Designing a minibinder against the XerC core-binding domain

The target is the core-binding domain of XerC, a tyrosine recombinase from Leptospira interrogans serogroup Icterohaemorrhagiae serovar Lai. The site spans helices and adjoining loops, where hydrophobic and charged side chains lie close together.

Target sequence: ESLNETAKKFINYLKIEKNYSQNTINAYSIDLKFFFEFCEKEQLDIFQIEPVDIRSYFAYLAKKHEIDRRSQSRKLSSLRTFYKVLL

Starting binder, 92 residues: SKELEESRKLVKKHLAALEKLVSKAEKAGKEVDLKEFADAVDDVAGAALAPFTDDELDRLADVFKRVEALNPGAGPTVQLAKMAVNVLNLTL

Folding the sequences together gives this model.
């Protein structure tokens, strides 16, 4: 299954299973895109991610984008949702 | 809160159901149905509003080992289940 098909399943889940606002769906989609870009750059397989890889991602975000605590929480929530959908 | 308390009860229910699924297969000497396994793990993960307790994590780890022992081809499915649990339980 391609990365694009996986992202489509995630978006459909947010729309169909949850009554999330379009603003929340957009924010999660952007969060997921940043994560996919990080994984591509670091040559990480999103289907074999380990906790250390996730911690590295958040360290990268803190350095490059100066993310605050609330933004970290939302980005972690989007990843949690993403991996639940993959299962 | 009320939602958190309900979540903890639901996690207990789904985790017990997941353990029963695996125990049933073990007693029958059969492989676990991997779709049923994945759905059962999704039920546990979907019920959680807070990180799993140490007891719940230990029980999940035990289930995963038992499924791999029963099913020679379960590796990819068990990996996805571990990822879902680990990412859900990650704190920064």
């Amino acid at each position: 299954e391609s990365l694009n098909e996986t992202a489509k399943k995630f978006i459909n889940y947010l729309k169909i299973e949850k009554n999330y606002s379009q603003n929340t769906i957009n924010a999660y989609s952007i969060d997921l895109k940043f994560f996919f870009e990080f994984c591509e750059k670091e040559q990480l397989d999103i289907f074999q991610i380990e906790p250390v890889d996730i911690r590295s991602y958040f360290a990268y975000l803190a350095k490059k984008h100066e993310i605050d605590r609330r933004s970290q929480s939302r980005k972690l929530s989007s990843l949690r949702t993403f991996y639940k959908v993959l299962l | 809160s009320k939602e958190l308390e309900e979540s903890r009860k639901l996690v207990k229910k789904h985790l017990a159901a997941l353990e029963k699924l695996v125990s049933k297969a073990e007693k029958a000497g059969k492989e676990v149905d991997l779709k049923e396994f994945a759905d059962a793990v999704d039920d546990v993960a979907g019920a959680a509003l807070a990180p799993f307790t140490d007891d719940e994590l230990d029980r999940l780890a035990d289930v995963f080992k038992r499924v791999e022992a029963l099913n020679p081809g379960a590796g990819p499915t068990v990996q996805l289940a571990k990822m879902a649990v680990n990412v859900l339980n990650l704190t920064l």

At the start, the binder meets the site with helix 2, helix 4 and its C-terminal loop. Each variant is made from the best design so far, called the working design, and compared with it. All structures and outcomes here are predicted by computation, and none has been measured.

1. Q: What does Q79->L, in binder helix 4, do? A: It scores below the working design. The glutamine only grazes target F47, Q48 and I49, yet with leucine the binder cannot be placed reliably. Such light contacts do not explain the loss, and Q79 stays.

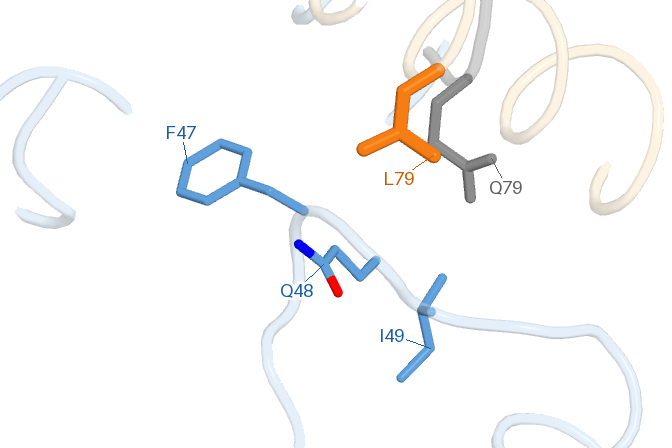
Q79->L near target F47, Q48 and I49, with the old side chain gray, the new one orange and target residues blue. Throughout, dashed lines are the polar contacts of just the one model drawn; the text counts only contacts that most of the models share.

2. Q: How does L90->Y fare in the binder's terminal loop? A: It scores far above the working design and is carried forward. Tyrosine keeps leucine's packing against target I54 and R55 and its backbone hydrogen bond to target R80, while also reaching target F58 and L76. The larger ring probably fills this hydrophobic patch better. Elsewhere, binder L80, A84 and L92 gain contacts with target L87, Y83 and R69, respectively.

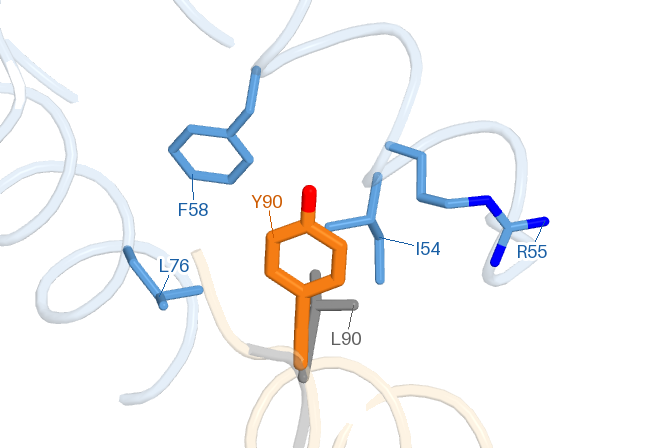
L90->Y with target I54, R55, F58 and L76.

3. Q: What follows from L88->K in helix 4? A: The change is predicted to destabilize the complex greatly and is set aside. Leucine makes a backbone hydrogen bond to target R80, whereas lysine lies against that arginine, bringing two positive charges together. Repulsion may be why the binder shifts, losing contacts from its V41, M83 and A84.

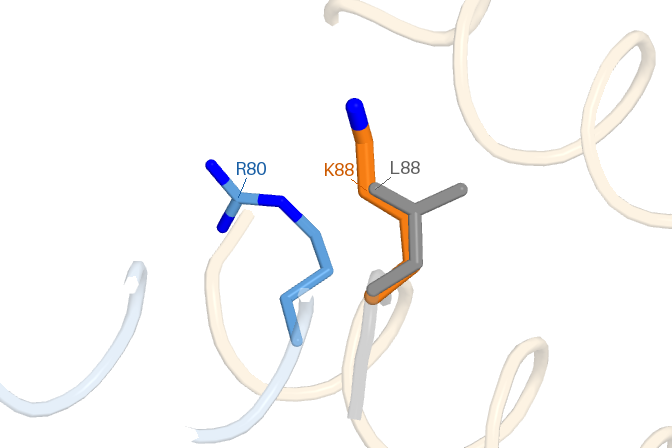
L88->K beside target R80.

4. Q: What is the effect of D42->K in helix 2? A: This variant scores above the working design and replaces it. Aspartate rests against target K84, while lysine reaches target L87, which binder A81 now touches too. The longer side chain seems to offer useful packing, even though it puts a positive charge near a target lysine.

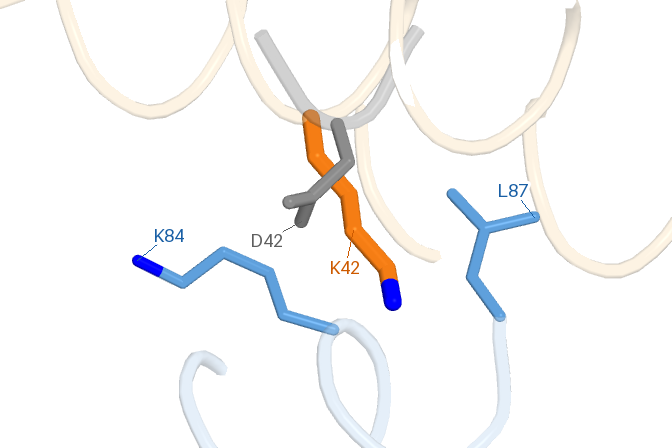
D42->K with target K84 and L87.

5. Q: What does L88->K do in the current working design? A: It is predicted to stabilize the complex and is kept. This time lysine preserves the backbone hydrogen bond to target R80, although binder A84 loses its packing with target Y83. Only D42->K separates this variant from variant 3, so K42 may help hold the binder in place. The contacts do not explain the gain itself, but the pair shows how much a change depends on its background.

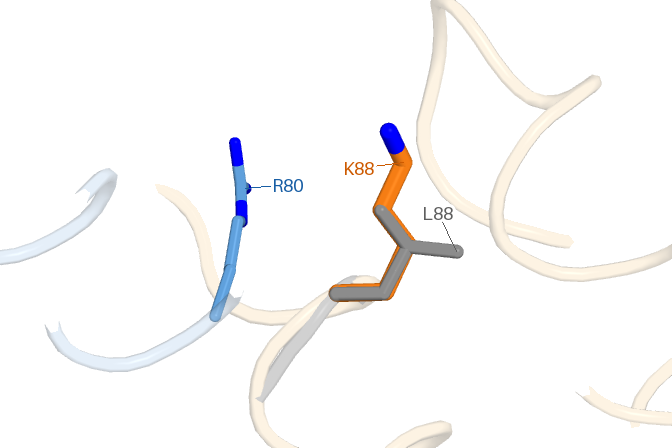
L88->K next to target R80.

6. Q: How does K42->M in helix 2 compare? A: It scores far below the working design, so K42 stays. In that design, the lysine lies against target K84 and L87 and donates a hydrogen bond to the backbone of target K84. Methionine is similar in length but cannot donate that bond, which may be why no dependable binding arrangement emerges.

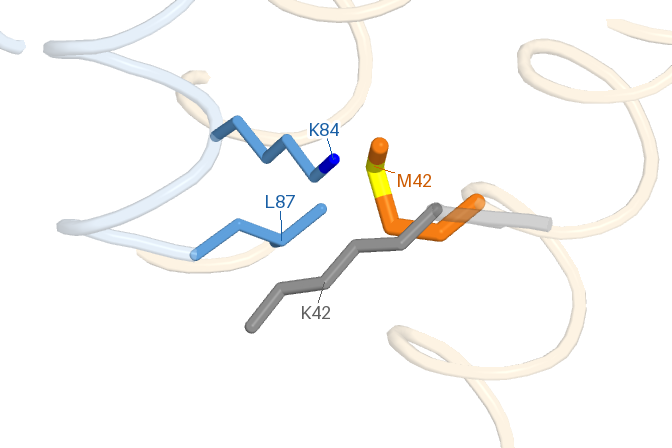
K42->M with target K84 and L87.

7. Q: What comes of N86->M in helix 4? A: The variant scores about level with the working design and is not adopted. Asparagine touches target P51, and methionine adds target I49, E50 and I54, while binder L92 gains a backbone hydrogen bond to target R69. However, binder V87 loses target I54 and binder Y90 loses target F58, so the gains and losses may cancel.

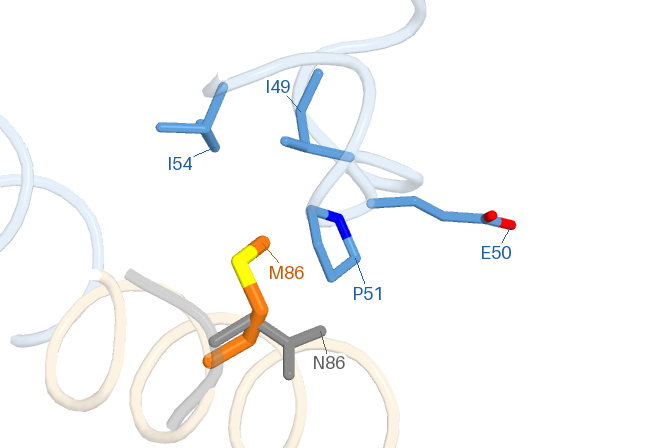
N86->M with target I49, E50, P51 and I54.

8. Q: What happens with A45->V in helix 2? A: Predicted stability is essentially unchanged, and alanine stays. Neither residue makes lasting contact with the target, so the extra hydrophobic bulk presumably has nothing to engage.

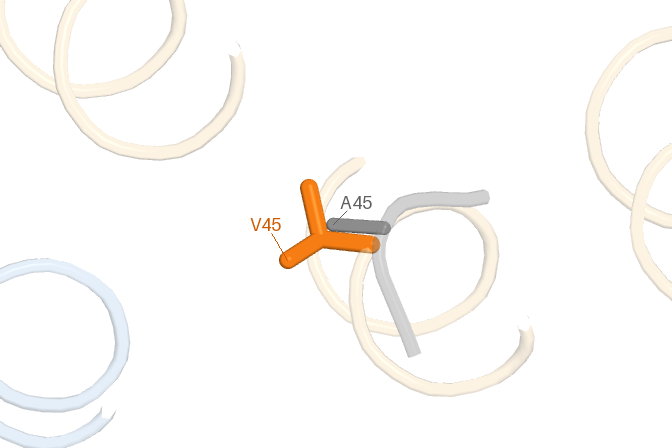
A45->V, with no target residue close enough to be drawn.

9. Q: How does Y90->W fare in the terminal loop? A: It scores far below the working design. Tryptophan keeps target I54 and L76 but trades target R55 and F58 for I49, L79 and Y83, and the backbone hydrogen bond to target R80 disappears. Binder Q79, N86 and V87 also lose contacts. The bulkier ring appears to settle differently at its neighbors' expense, and tyrosine is retained.

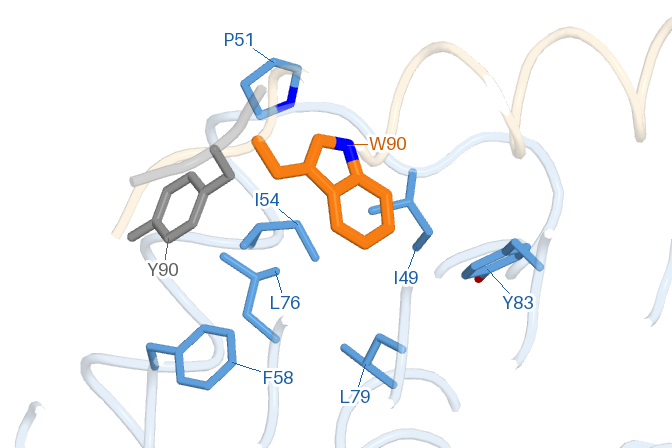
Y90->W among target I49, P51, I54, F58, L76, L79 and Y83.

10. Q: What does V87->E do in helix 4? A: It is predicted to destabilize the complex severely. Valine nestles among target I54, L79, R80 and Y83 and makes a backbone hydrogen bond to that arginine. With glutamate, the binder's placement becomes uncertain. Burying a charge in these largely nonpolar surroundings probably costs more than any attraction to target R80 can repay.

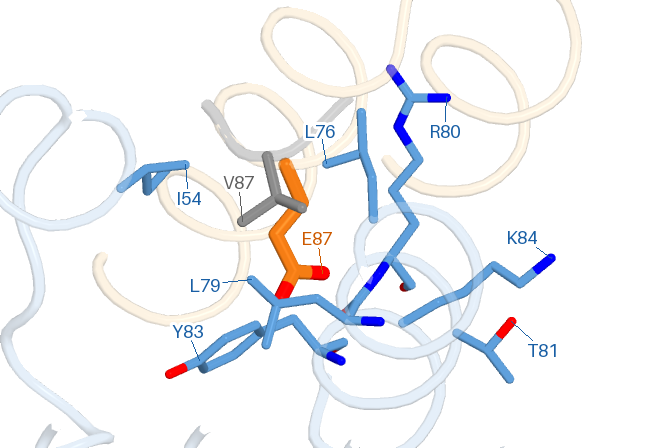
V87->E laid onto the earlier design's pose, near target I54, L79, R80 and Y83.

11. Q: And V87->N, at the same position? A: This variant scores far below the working design, with no reliable pose. Asparagine is uncharged and close to valine in size, so charge alone is unlikely to be the problem. Its amide would probably give up water without finding good partners beside target I54 and L79.

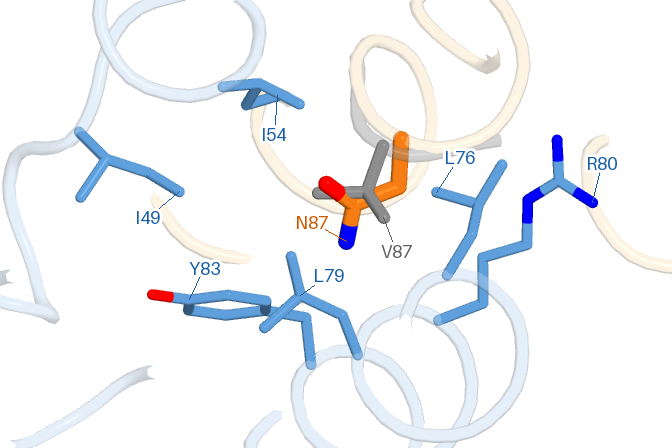
V87->N laid onto the earlier design's pose, near target I54, L79, R80 and Y83.

12. Q: What about V87->K? A: A large destabilization is predicted, and again the binder finds no clear position. Lysine would put a long, positive side chain where valine meets target L79, R80 and Y83. Taken together, the acidic, neutral polar and basic replacements suggest that this spot needs a nonpolar residue. V87 stays.

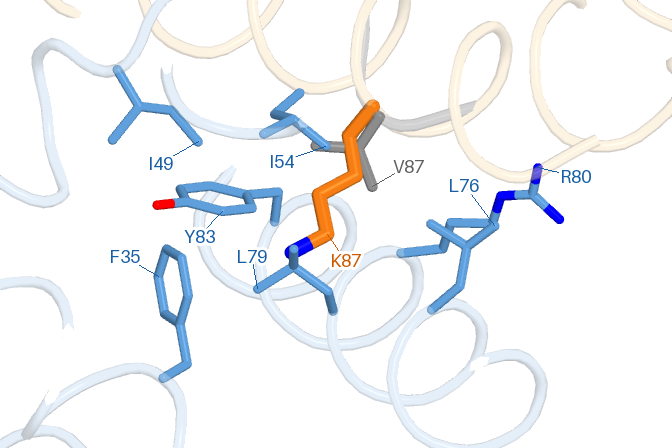
V87->K laid onto the earlier design's pose, near target F35, I54, L79, R80 and Y83.

13. Q: How does K42->R in helix 2 compare? A: It scores about the same as the working design, which keeps its lysine. Arginine preserves the packing against target K84 and L87 and hydrogen bonds to the backbone of both, where lysine bonds only to the former. Set beside the methionine result, this suggests that a long, positive hydrogen bond donor is what counts.

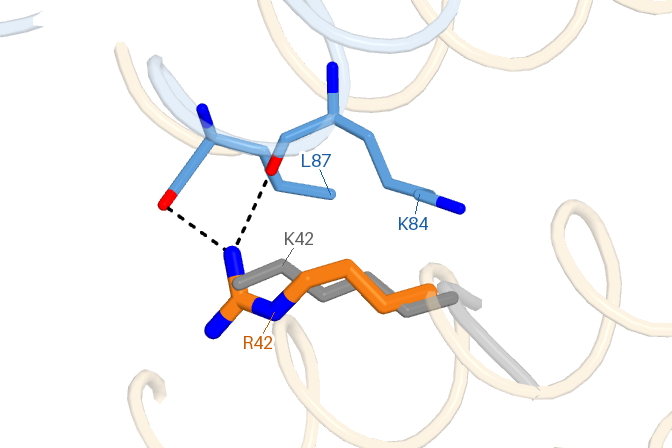
K42->R with target K84 and L87.

14. Q: What is the effect of Q79->I in helix 4? A: The variant scores far below the working design and is dropped. Glutamine by now rests against target Q48, whereas isoleucine contacts target F47. Binder T91 gains a hydrogen bond to target R80, but binder V87 and K88 lose their backbone bonds to it. Since leucine also scores lower here, the polar glutamine may help keep helix 4 aligned.

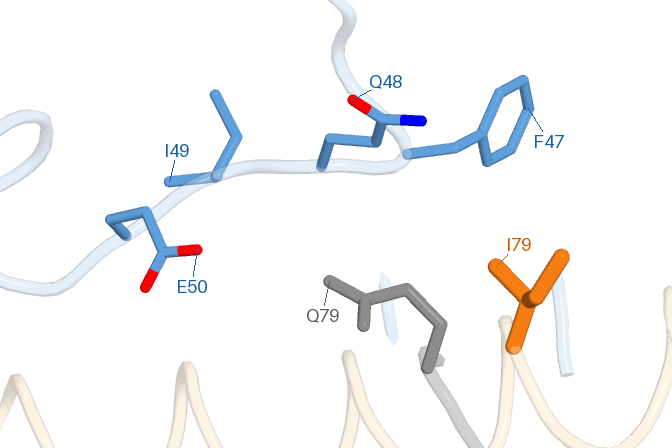
Q79->I with target F47, Q48, I49 and E50.

15. Q: What follows from A81->L in helix 4? A: The change is predicted to destabilize the complex sharply, so alanine remains. Its methyl group sits against target L87, and with leucine no trustworthy pose is found. There is probably too little room for the larger side chain.

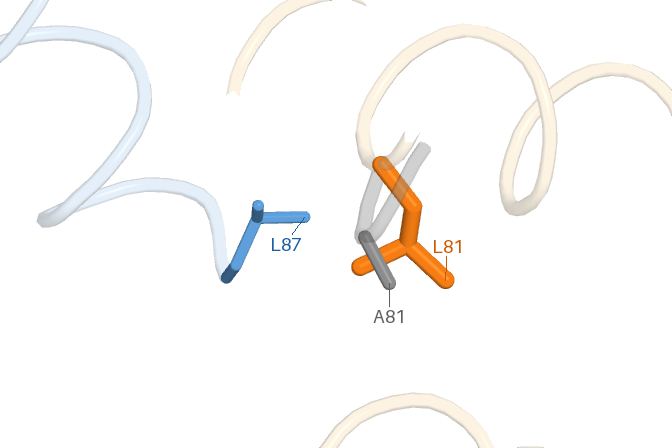
A81->L beside target L87.

16. Q: How does A84->I fare in the same helix? A: It scores below the working design and is not kept. Alanine only brushes target Y83 and L87, while isoleucine presses against both and against target K84. Binder A81 loses its contact with target L87, however, which suggests that the added bulk props the surfaces apart.

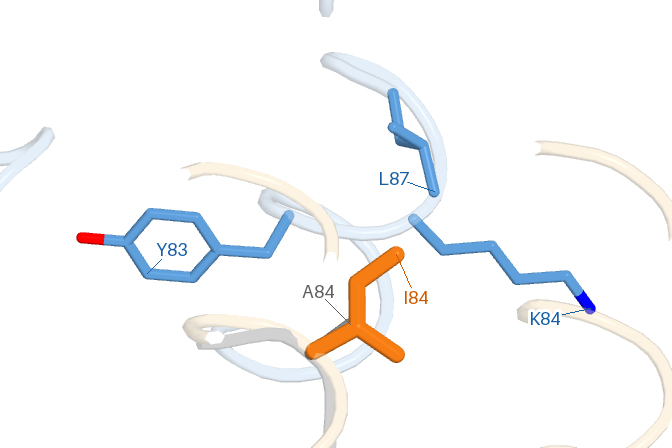
A84->I with target Y83, K84 and L87.

17. Q: What happens with N86->R in helix 4? A: It scores far below the working design, and asparagine stays. Arginine exchanges the contact with target P51 for a salt bridge to target E50. Some new contacts appear elsewhere, but binder V87 loses target I54 and its backbone bond to target R80. The salt bridge may pull the helix away from a more valuable fit.

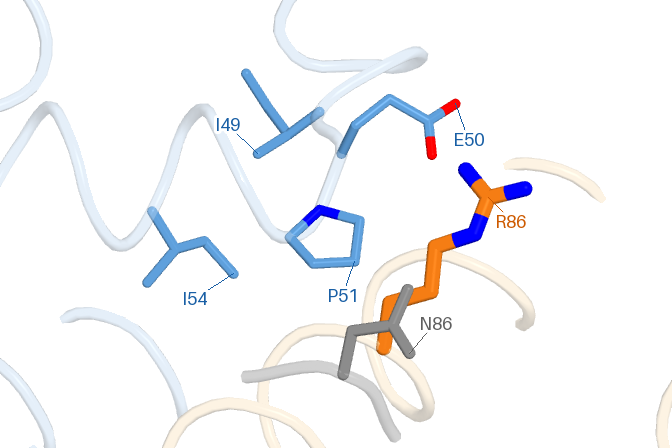
N86->R with target I49, E50, P51 and I54.

18. Q: What does Y90->I do in the terminal loop? A: The predicted complex is strongly destabilized, and the binder has no well-defined position. Tyrosine spans target I54, R55, F58 and L76, a reach that the shorter, branched isoleucine probably lacks. Tyrosine remains, scoring above leucine, isoleucine and tryptophan alike.

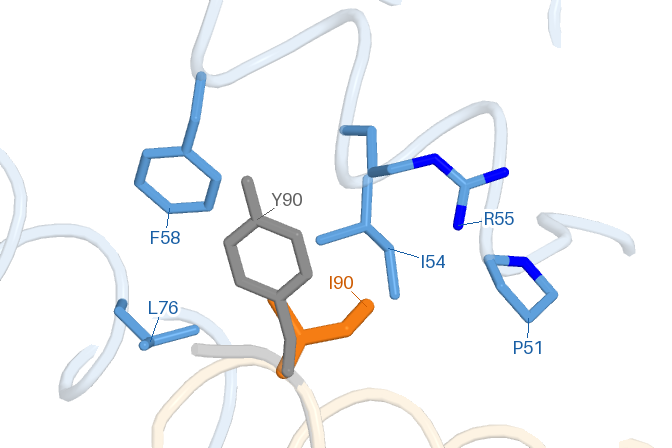
Y90->I laid onto the earlier design's pose, near target P51, I54, R55, F58 and L76.

19. Q: What comes of L92->F at the binder's C-terminus? A: It scores far below the working design and is set aside. Leucine fits against target F58, R69, Q72 and S73, while phenylalanine leaves that patch and merely skims target R80. Binder T91 gains a backbone bond to that arginine as binder V87 and K88 lose theirs. The rigid ring may not fit leucine's place, forcing the tail to rearrange.

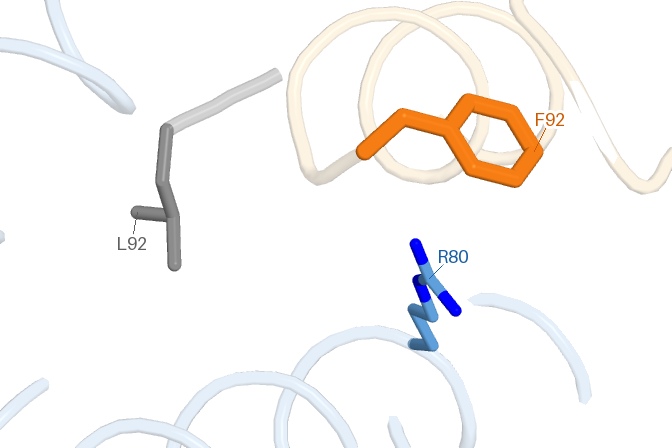
L92->F near target R80, with the old binder laid onto the new pose.

The best design overall carries D42->K/L88->K/L90->Y. It scores far above the start, and its interface is predicted with confidence.

Final sequence: SKELEESRKLVKKHLAALEKLVSKAEKAGKEVDLKEFADAVKDVAGAALAPFTDDELDRLADVFKRVEALNPGAGPTVQLAKMAVNVKNYTL

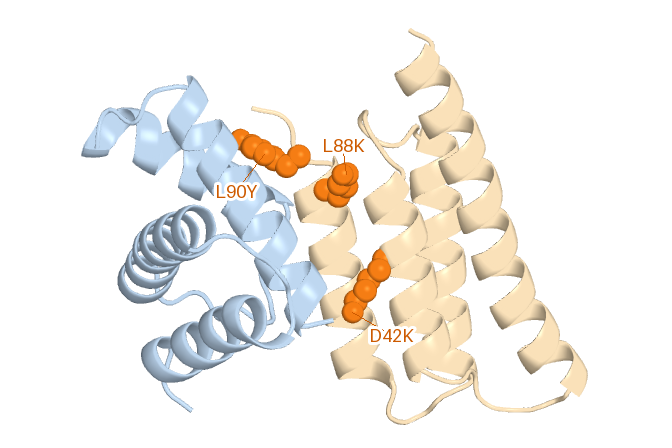
The whole final complex, with the target pale blue, the binder pale orange and side chains that differ from the start as orange spheres.

The predictions favor a binder with a closely fitted hydrophobic center. That means a compact nonpolar residue at binder position 87, facing target I54, L79 and Y83, a tyrosine at 90 reaching target F58 and L76, and a leucine at 92. Binder M83 covers target F47, Q48, I49 and Y83, though no variant tests it. Backbone hydrogen bonds from binder 87, 88 and 90 to target R80 appear worth preserving, since several low-scoring variants disturb them.

Around target L87, the favored design packs binder A38, V41, L80 and A81, with lysine or arginine at binder 42 bonding to the target backbone. Lysine at binder 88 is favored only once K42 is present. Glutamine suits binder 79, and binder 86 accepts asparagine or methionine.

The predictions argue against polar or charged residues at binder 87, added bulk at 81 and 84, branched hydrophobic residues at 79, methionine at 42, arginine at 86, tryptophan or smaller aliphatic residues at 90, and phenylalanine at 92. A new contact, even a salt bridge, seems to be worth little when it displaces the central packing.